# A minibinder for a bacterial HNH nuclease domain-containing protein, swap by swap

Our target was a bacterial HNH nuclease domain-containing protein, or possibly one domain of it, with this sequence: MARNPNTTSGGGKFDDATIEAVWKKGTPEPGLTNYRKDTCSASMQRQKYGETVQYGWEIDHIQPVSKGGSDSLSNLQPLQWENNRHKGDSTSGNYCKITT

The starting binder, 85 residues long, had this one: QLTLDKSGKKVEGKNSIAEIEGDTLVLTDKKDGTLVEVPNIDKYGLTQKDFVKIARIMDKLLKDEPNISPRELFKRFQEVVAAVQ

This is the structural model for those sequences.
């Protein structure tokens, strides 16, 4: 059963404190203060949270909610939006579509 | 064309905003919000004239190269800051 991307386990919106905490898990790029990289090394821009555009990114459940994943910060990562779509509910395999 | 604020630490152009925040020089591309920094600027001994000159150069660069990548903009910003002293 498909869930909407970028939603809490209950299907709602993440709050601002969570968005900021998840953003900070991205790999910083020296000199590019409002950019970080996701686990696939894709570039994300802080202001483009929830947008499906260049540098757009979303909060991903590392273990998918459909497979019992929680909203704890340890289970959340920032993921460039195309990589997030490619991952879907997978817990294995290389889901990285965008790597720069 | 460029506007220096009363503090002497912010220059706004048509295409960019340049700011001194503590020991960091910050440039914002108004087109898309790209923000690049050069930290530890005390070592460059920048005068206010130097800061305004940097801001002017970067504003023109963003006019002339509107599709410049964030990484290339950062490299060019570093080069301009180093060159004005």
């Amino acid at each position: 059963m498909a869930r909407n991307p970028n939603t809490t386990s209950g299907g709602g919106k993440f709050d601002d404190a969570t968005i900021e905490a998840v953003w900070k898990k991205g790999t910083p790029e020296p000199g590019l203060t409002n950019y970080r990289k996701d686990t696939c090394s894709a570039s994300m821009q802080r202001q483009k949270y929830g947008e499906t555009v260049q540098y757009g990114w979303e909060i991903d459940h590392i273990q998918p909610v459909s497979k019992g994943g929680s909203d704890s910060l340890s289970n959340l990562q920032p993921l460039q939006w195309e990589n997030n779509r490619h991952k879907g509910d997978s817990t294995s395999g290389n889901y990285c579509k965008i790597t720069t | 064309q460029l506007t220096l604020d009363k503090s002497g630490k912010k220059v706004e152009g048509k295409n960019s905003i340049a700011e001194i925040e503590g020991d960091t020089l910050v440039l914002t591309d108004k087109k898309d919000g790209t923000l690049v920094e050069v930290p530890n600027i005390d070592k460059y001994g920048l005068t206010q004239k130097d800061f305004v000159k940097i801001a002017r150069i970067m504003d023109k660069l963003l006019k002339d190269e509107p599709n410049i990548s964030p990484r290339e903009l950062f490299k060019r910003f570093q080069e301009v800051v180093a060159a004005v002293q």

The site centred on a target loop running from E29 to N34. Around it lay the target's strand residues Y35, K37, S43 and Q45, with Q47 and Y55 in loops nearby.

The starting binder met this surface with two elements. Its fourth strand ran alongside the loop, with binder L35 and E37 pairing backbone to backbone with target T33 and G31, and binder T34 resting on target Y35. Its second helix set P70 against target L32 and Y35, R71 in a salt bridge with target E29, and F74 over target P30 and G31.

All the structures and effects on binding that follow were computed by a predictive model, and none was measured at the bench. Each step made a swap in the best binder so far, which I'll call the template.

## The second helix and the neighbouring strand

The first step, P70W in the binder's second helix, came out far behind in the prediction. The proline had nestled against target L32 and Y35, and with tryptophan there the binder could not be placed reliably. A plausible reading is that the large indole did not fit a space occupied by proline's compact ring.

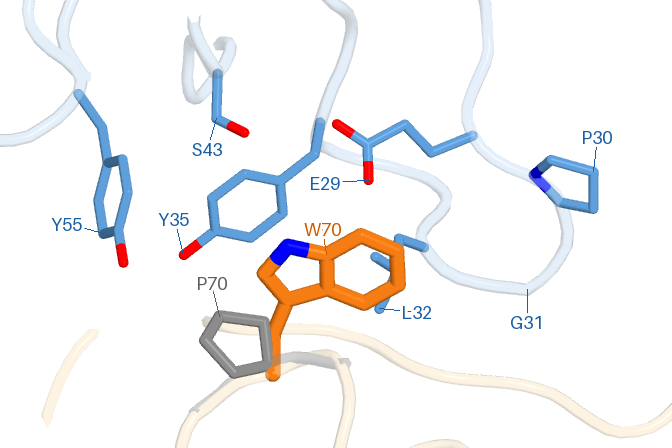
P70W overlaid on the template's pose near target L32, Y35 and Y55, with the old side chain in gray, the new one in orange and target residues in blue. Throughout, dashed lines are the polar contacts of just the one model drawn; the text follows the consensus of the predictions, so the two can differ.

V36R, on the binder's fourth strand, underperformed in silico by a wide margin. The valine had only grazed target G31 and L32, yet the arginine variant had no trustworthy bound arrangement. So light a contact hardly explains the loss. Valine suits strands, and it may have been supporting the binder's own structure.

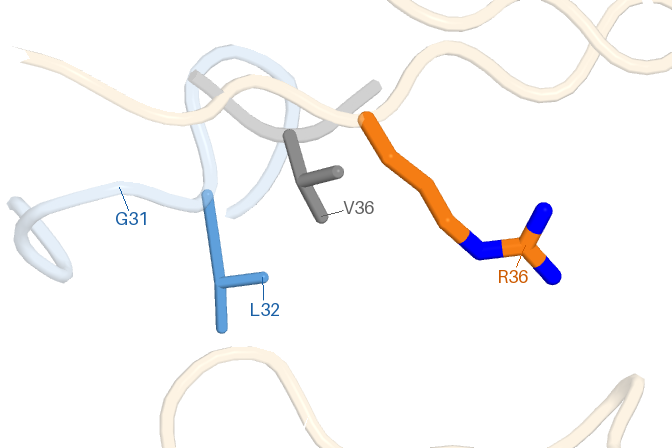
V36R overlaid on the template's pose, beside target G31 and L32.

Back on the helix, F74K finished about level with the template in the prediction. The phenylalanine had lain over target P30 and G31. Lysine lay along target G31 and L32 and hydrogen-bonded to the backbone of P30. Its hydrocarbon stem and charged tip may have roughly made up for the ring, and the swap was not kept.

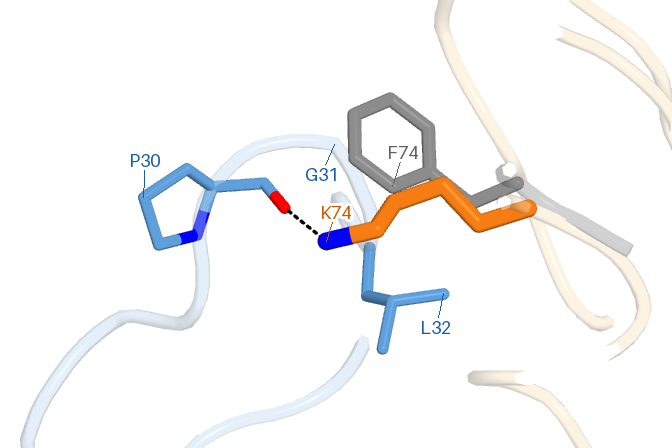
F74K with target P30, G31 and L32.

P70R was expected to hurt binding. Where the binder's proline had sat against target L32 and Y35, arginine left no dependable pose to inspect. A long, charged side chain was probably a poor match for that leucine and aromatic ring. The starting design remained the template.

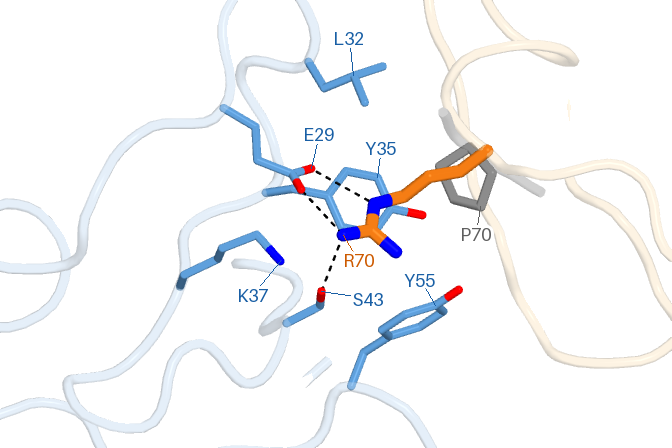
P70R among target E29, L32, Y35, K37, S43 and Y55.

F74L outperformed the template in silico. Leucine settled against target L32, whereas phenylalanine had covered P30 and G31, and the whole binder shifted. The backbones of binder D32, G33 and L35 found hydrogen bonds to target K48, Q45 and Y35, respectively. Meanwhile binder D32 let go of target Q45, binder G33 of target N34, and binder T34 lost its hydrogen bond to target Y35.

Two leucines meeting make a natural hydrophobic contact, although the gain could also have come from the rearrangement. F74L was carried forward.

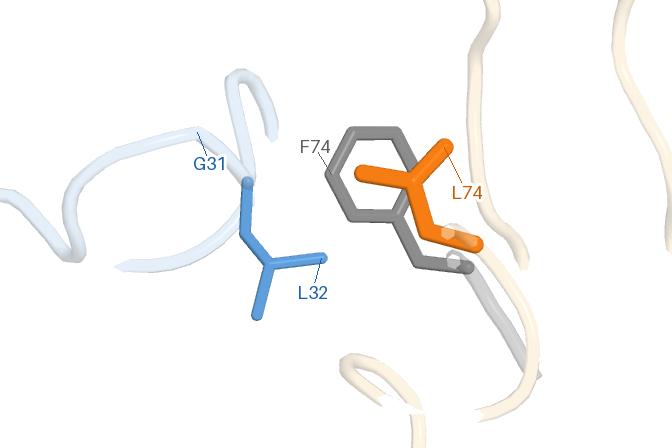
F74L near target G31 and L32, with the previous binder overlaid on the new pose.

## The fourth strand and the loop leading into it

G33A made little difference to the prediction. The binder's glycine had made a backbone hydrogen bond to target Q45, and alanine made one to target N34 instead. As the pose moved, binder D32 traded target K48 for Q45, binder T34 regained target Y35, and binder L35 lost its bonds to target Y35 and Q45. These exchanges seem to have cancelled out, and the template kept its glycine.

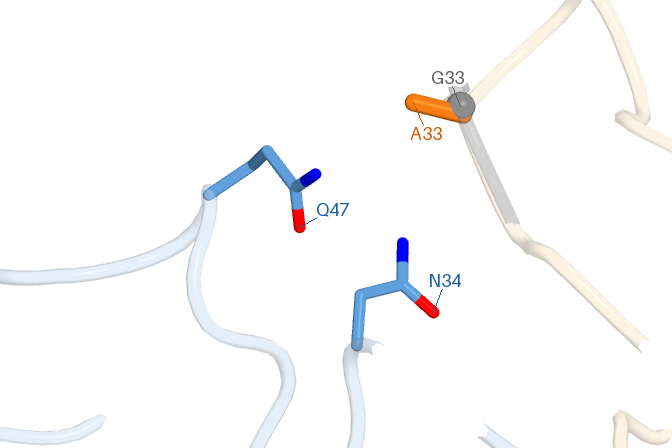
G33A near target N34 and Q47, with the previous binder overlaid on the new pose.

With T34S, the design came out behind in the prediction. In this template the binder's threonine only brushed target Y35, Q45, K48 and Y55, while serine leaned on Y35 and hydrogen-bonded to it. The pose shifted too: binder G33 gained backbone bonds to target N34 and Q47, but binder D32 lost target K48, and binder L35 lost target Y35 and Q45.

Notice that a new hydrogen bond at the swapped position did not guarantee a better design. Perhaps threonine's branched side chain, which favors strands, mattered more. It stayed.

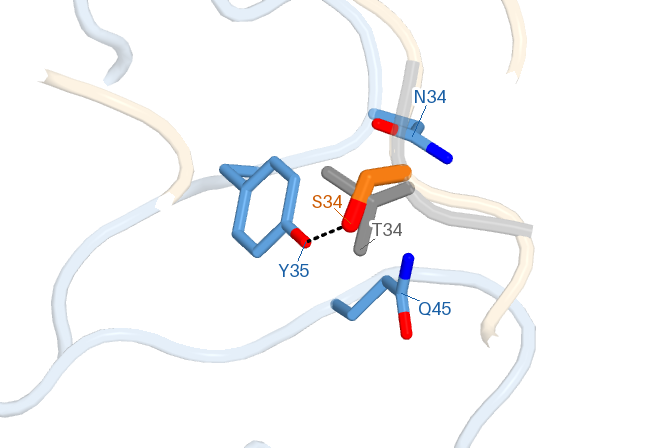
T34S near target N34, Y35 and Q45, with the previous binder overlaid on the new pose.

D32T, in the binder loop just before the strand, was expected to help binding. Aspartate and threonine made the same backbone hydrogen bond to target K48, so the contacts do not explain the gain. Removing a charge or altering the loop's preferred shape might have contributed. The template now carried F74L + D32T.

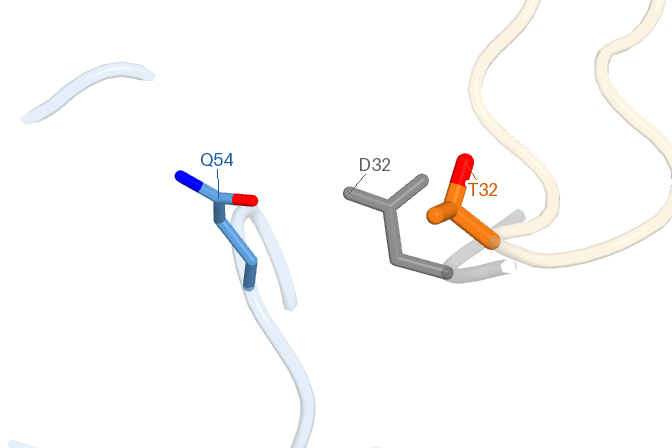
D32T beside target Q54.

At the other end of the strand, E37A came out ahead in the prediction. The binder's glutamate had hydrogen-bonded to target T33 and rested against N34. Alanine paired backbone to backbone with target G31. The pose changed as well, with binder T32 moving its backbone bond from target K48 to Q45, and binder G33 from target Q45 to N34. Target Y35 now bonded to binder T34 in place of binder L35.

My inference is that shedding a long, charged side chain let the strand lie more comfortably along the target loop. The template became F74L + D32T + E37A.

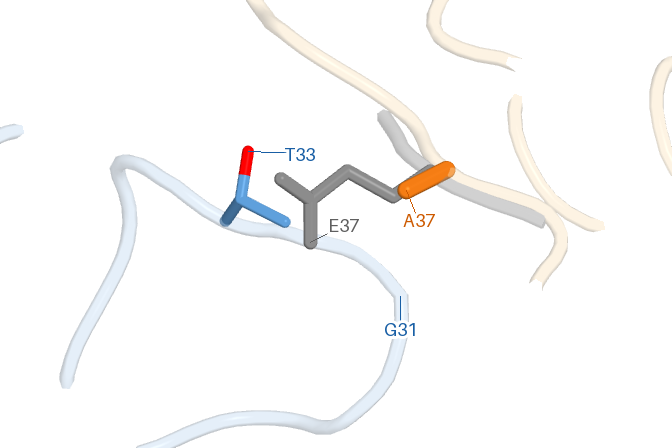
E37A near target G31 and T33, with the previous binder overlaid on the new pose.

T32R heavily underperformed that template in silico. The binder's threonine had made a backbone hydrogen bond to target Q45, and arginine kept it while also bonding through its backbone to target Q47. Once again, the contacts at this position did not account for the result. An effect of size or charge on the binder's loop is only a guess.

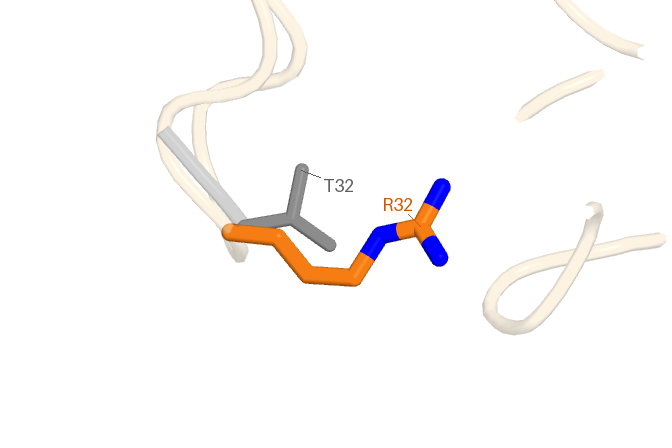
T32R, with no target residue near enough to be drawn.

## Around target Y35 and E29

P70H fell far behind in the prediction. In the current template, the binder's proline sat against target Y35 and Y55, and with histidine no convincing complex emerged. Proline rings often fit well against aromatic faces, and proline also restrains the backbone. Histidine, like tryptophan and arginine, could have sacrificed either benefit.

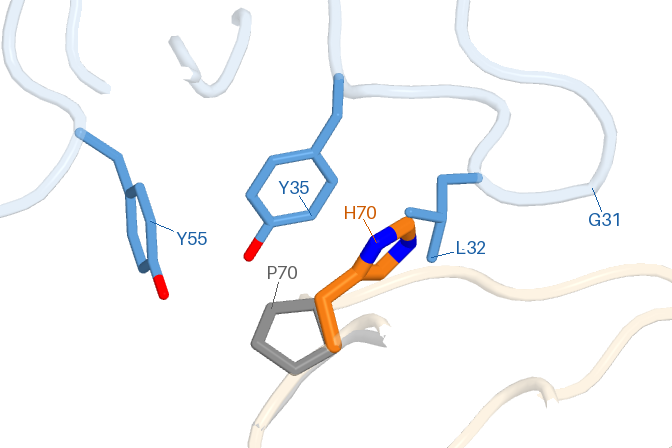
P70H overlaid on the template's pose, among target G31, L32, Y35 and Y55.

One residue along the helix, R71S left the prediction essentially unchanged. The binder's arginine had formed a salt bridge with target E29, but it also lay close to the positive charge of target K37. Serine merely skimmed target L32. Losing an attraction and a repulsion together may have been an even trade, and the template retained arginine.

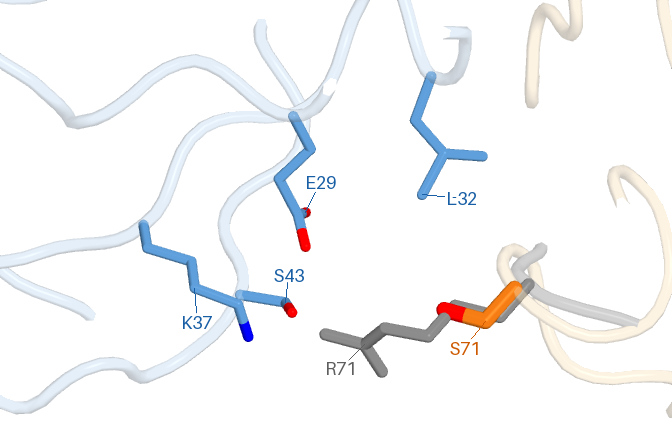
R71S with target E29, L32, K37 and S43.

On the strand, T34I was expected to hurt binding severely. The binder's threonine now both rested on target Y35 and hydrogen-bonded to it, whereas the isoleucine variant could not be positioned with any certainty. Isoleucine preserves the branching but replaces the hydroxyl with a larger, greasy group. Serine, on an earlier template, had preserved the hydroxyl without the branching. Together they suggest that this position benefited from both features.

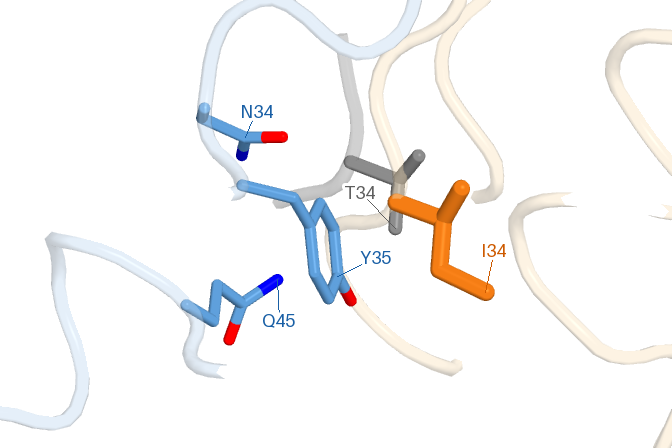
T34I beside target N34, Y35 and Q45.

## Along the target loop from G31 to N34

L35E performed on a par with the template in silico. The binder's leucine had paired with the backbone of target T33, bonded through its own backbone to target N34, and leaned against N34. Glutamate did all of this and added a hydrogen bond to T33. The cost of drawing a charged group out of water may have offset that addition, and the swap was set aside.

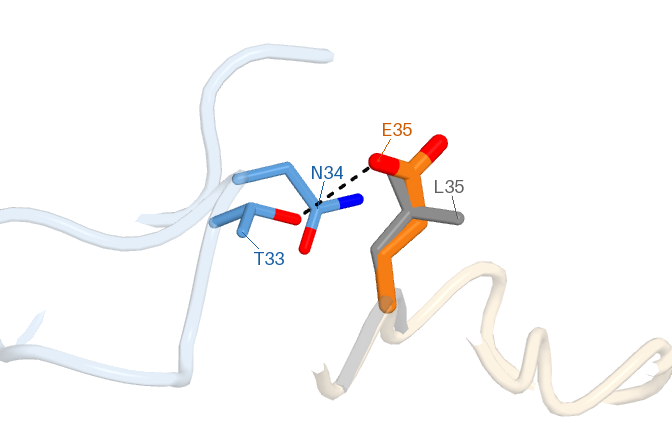
L35E beside target T33 and N34.

L35Q was likewise expected neither to help nor to hurt. Glutamine reproduced leucine's backbone bonds to target T33 and N34, along with its contact against N34. With hydrophobic, acidic and neutral polar residues faring alike, binder position 35 appeared to work mainly through its backbone. Leucine stayed in the template.

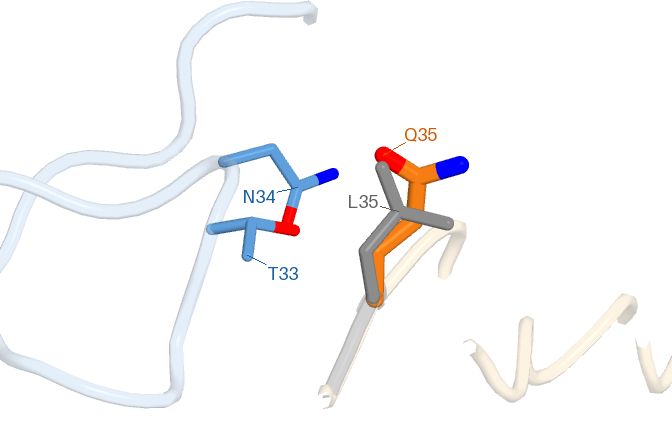
L35Q beside target T33 and N34.

A37S roughly tied in the prediction and was not carried forward. Alanine and serine at this binder position made the same backbone pairing with target G31. That fitted the idea that a small side chain was what counted here, with or without a hydroxyl.

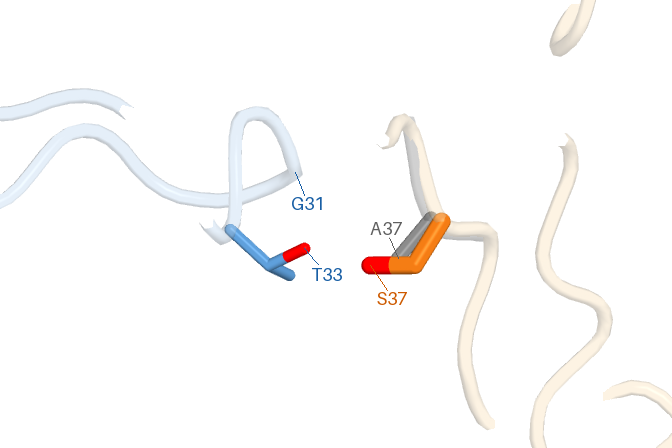
A37S next to target G31 and T33.

## The helix against target Y35 and Y55

P70L underperformed the template in silico by a large margin. The binder's proline had been seated against target Y35 and Y55, and the leucine variant gave no reliable pose. Hydrophobic character alone was apparently insufficient, which pointed to proline's compact shape or backbone restraint as the useful feature.

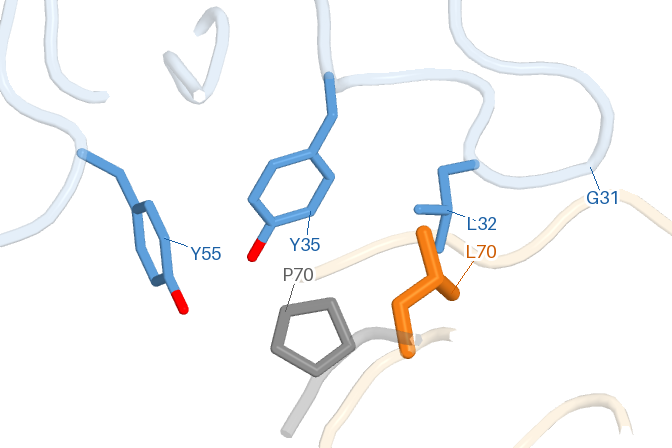
P70L overlaid on the template's pose, among target G31, L32, Y35 and Y55.

## The interface as a whole

The best design in the series was D32T + E37A + F74L. It came out far ahead of the start in the prediction, and its interface was modelled with confidence.

Its sequence was: QLTLDKSGKKVEGKNSIAEIEGDTLVLTDKKTGTLVAVPNIDKYGLTQKDFVKIARIMDKLLKDEPNISPRELLKRFQEVVAAVQ

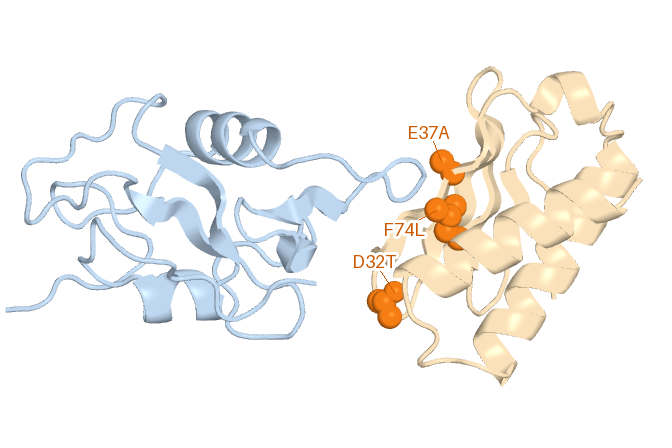
The whole final complex, with the target in pale blue, the binder in pale orange and the side chains that differ from the start as orange spheres.

So what did this target want from a binder? The predictions favored a strand laid along the target loop and held largely by backbone hydrogen bonds, from binder positions 32, 33, 35 and 37 to target Q45, N34, T33 and G31. Along that stretch of the binder, they preferred threonine at 32, for reasons the contacts left open, threonine at 34 against target Y35, and a small residue such as alanine or serine at 37. Position 33 accepted glycine or alanine, and position 35 accepted leucine, glutamate or glutamine.

On the binder's helix, they favored proline at 70 against target Y35 and Y55, and leucine at 74, ahead of phenylalanine or lysine, against target G31 and L32. The salt bridge from binder position 71 appeared dispensable.

The binder changes to avoid, by these predictions, were arginine at 32 or 36, serine or isoleucine at 34, a return to glutamate at 37, and any of the larger side chains tried in place of proline at 70.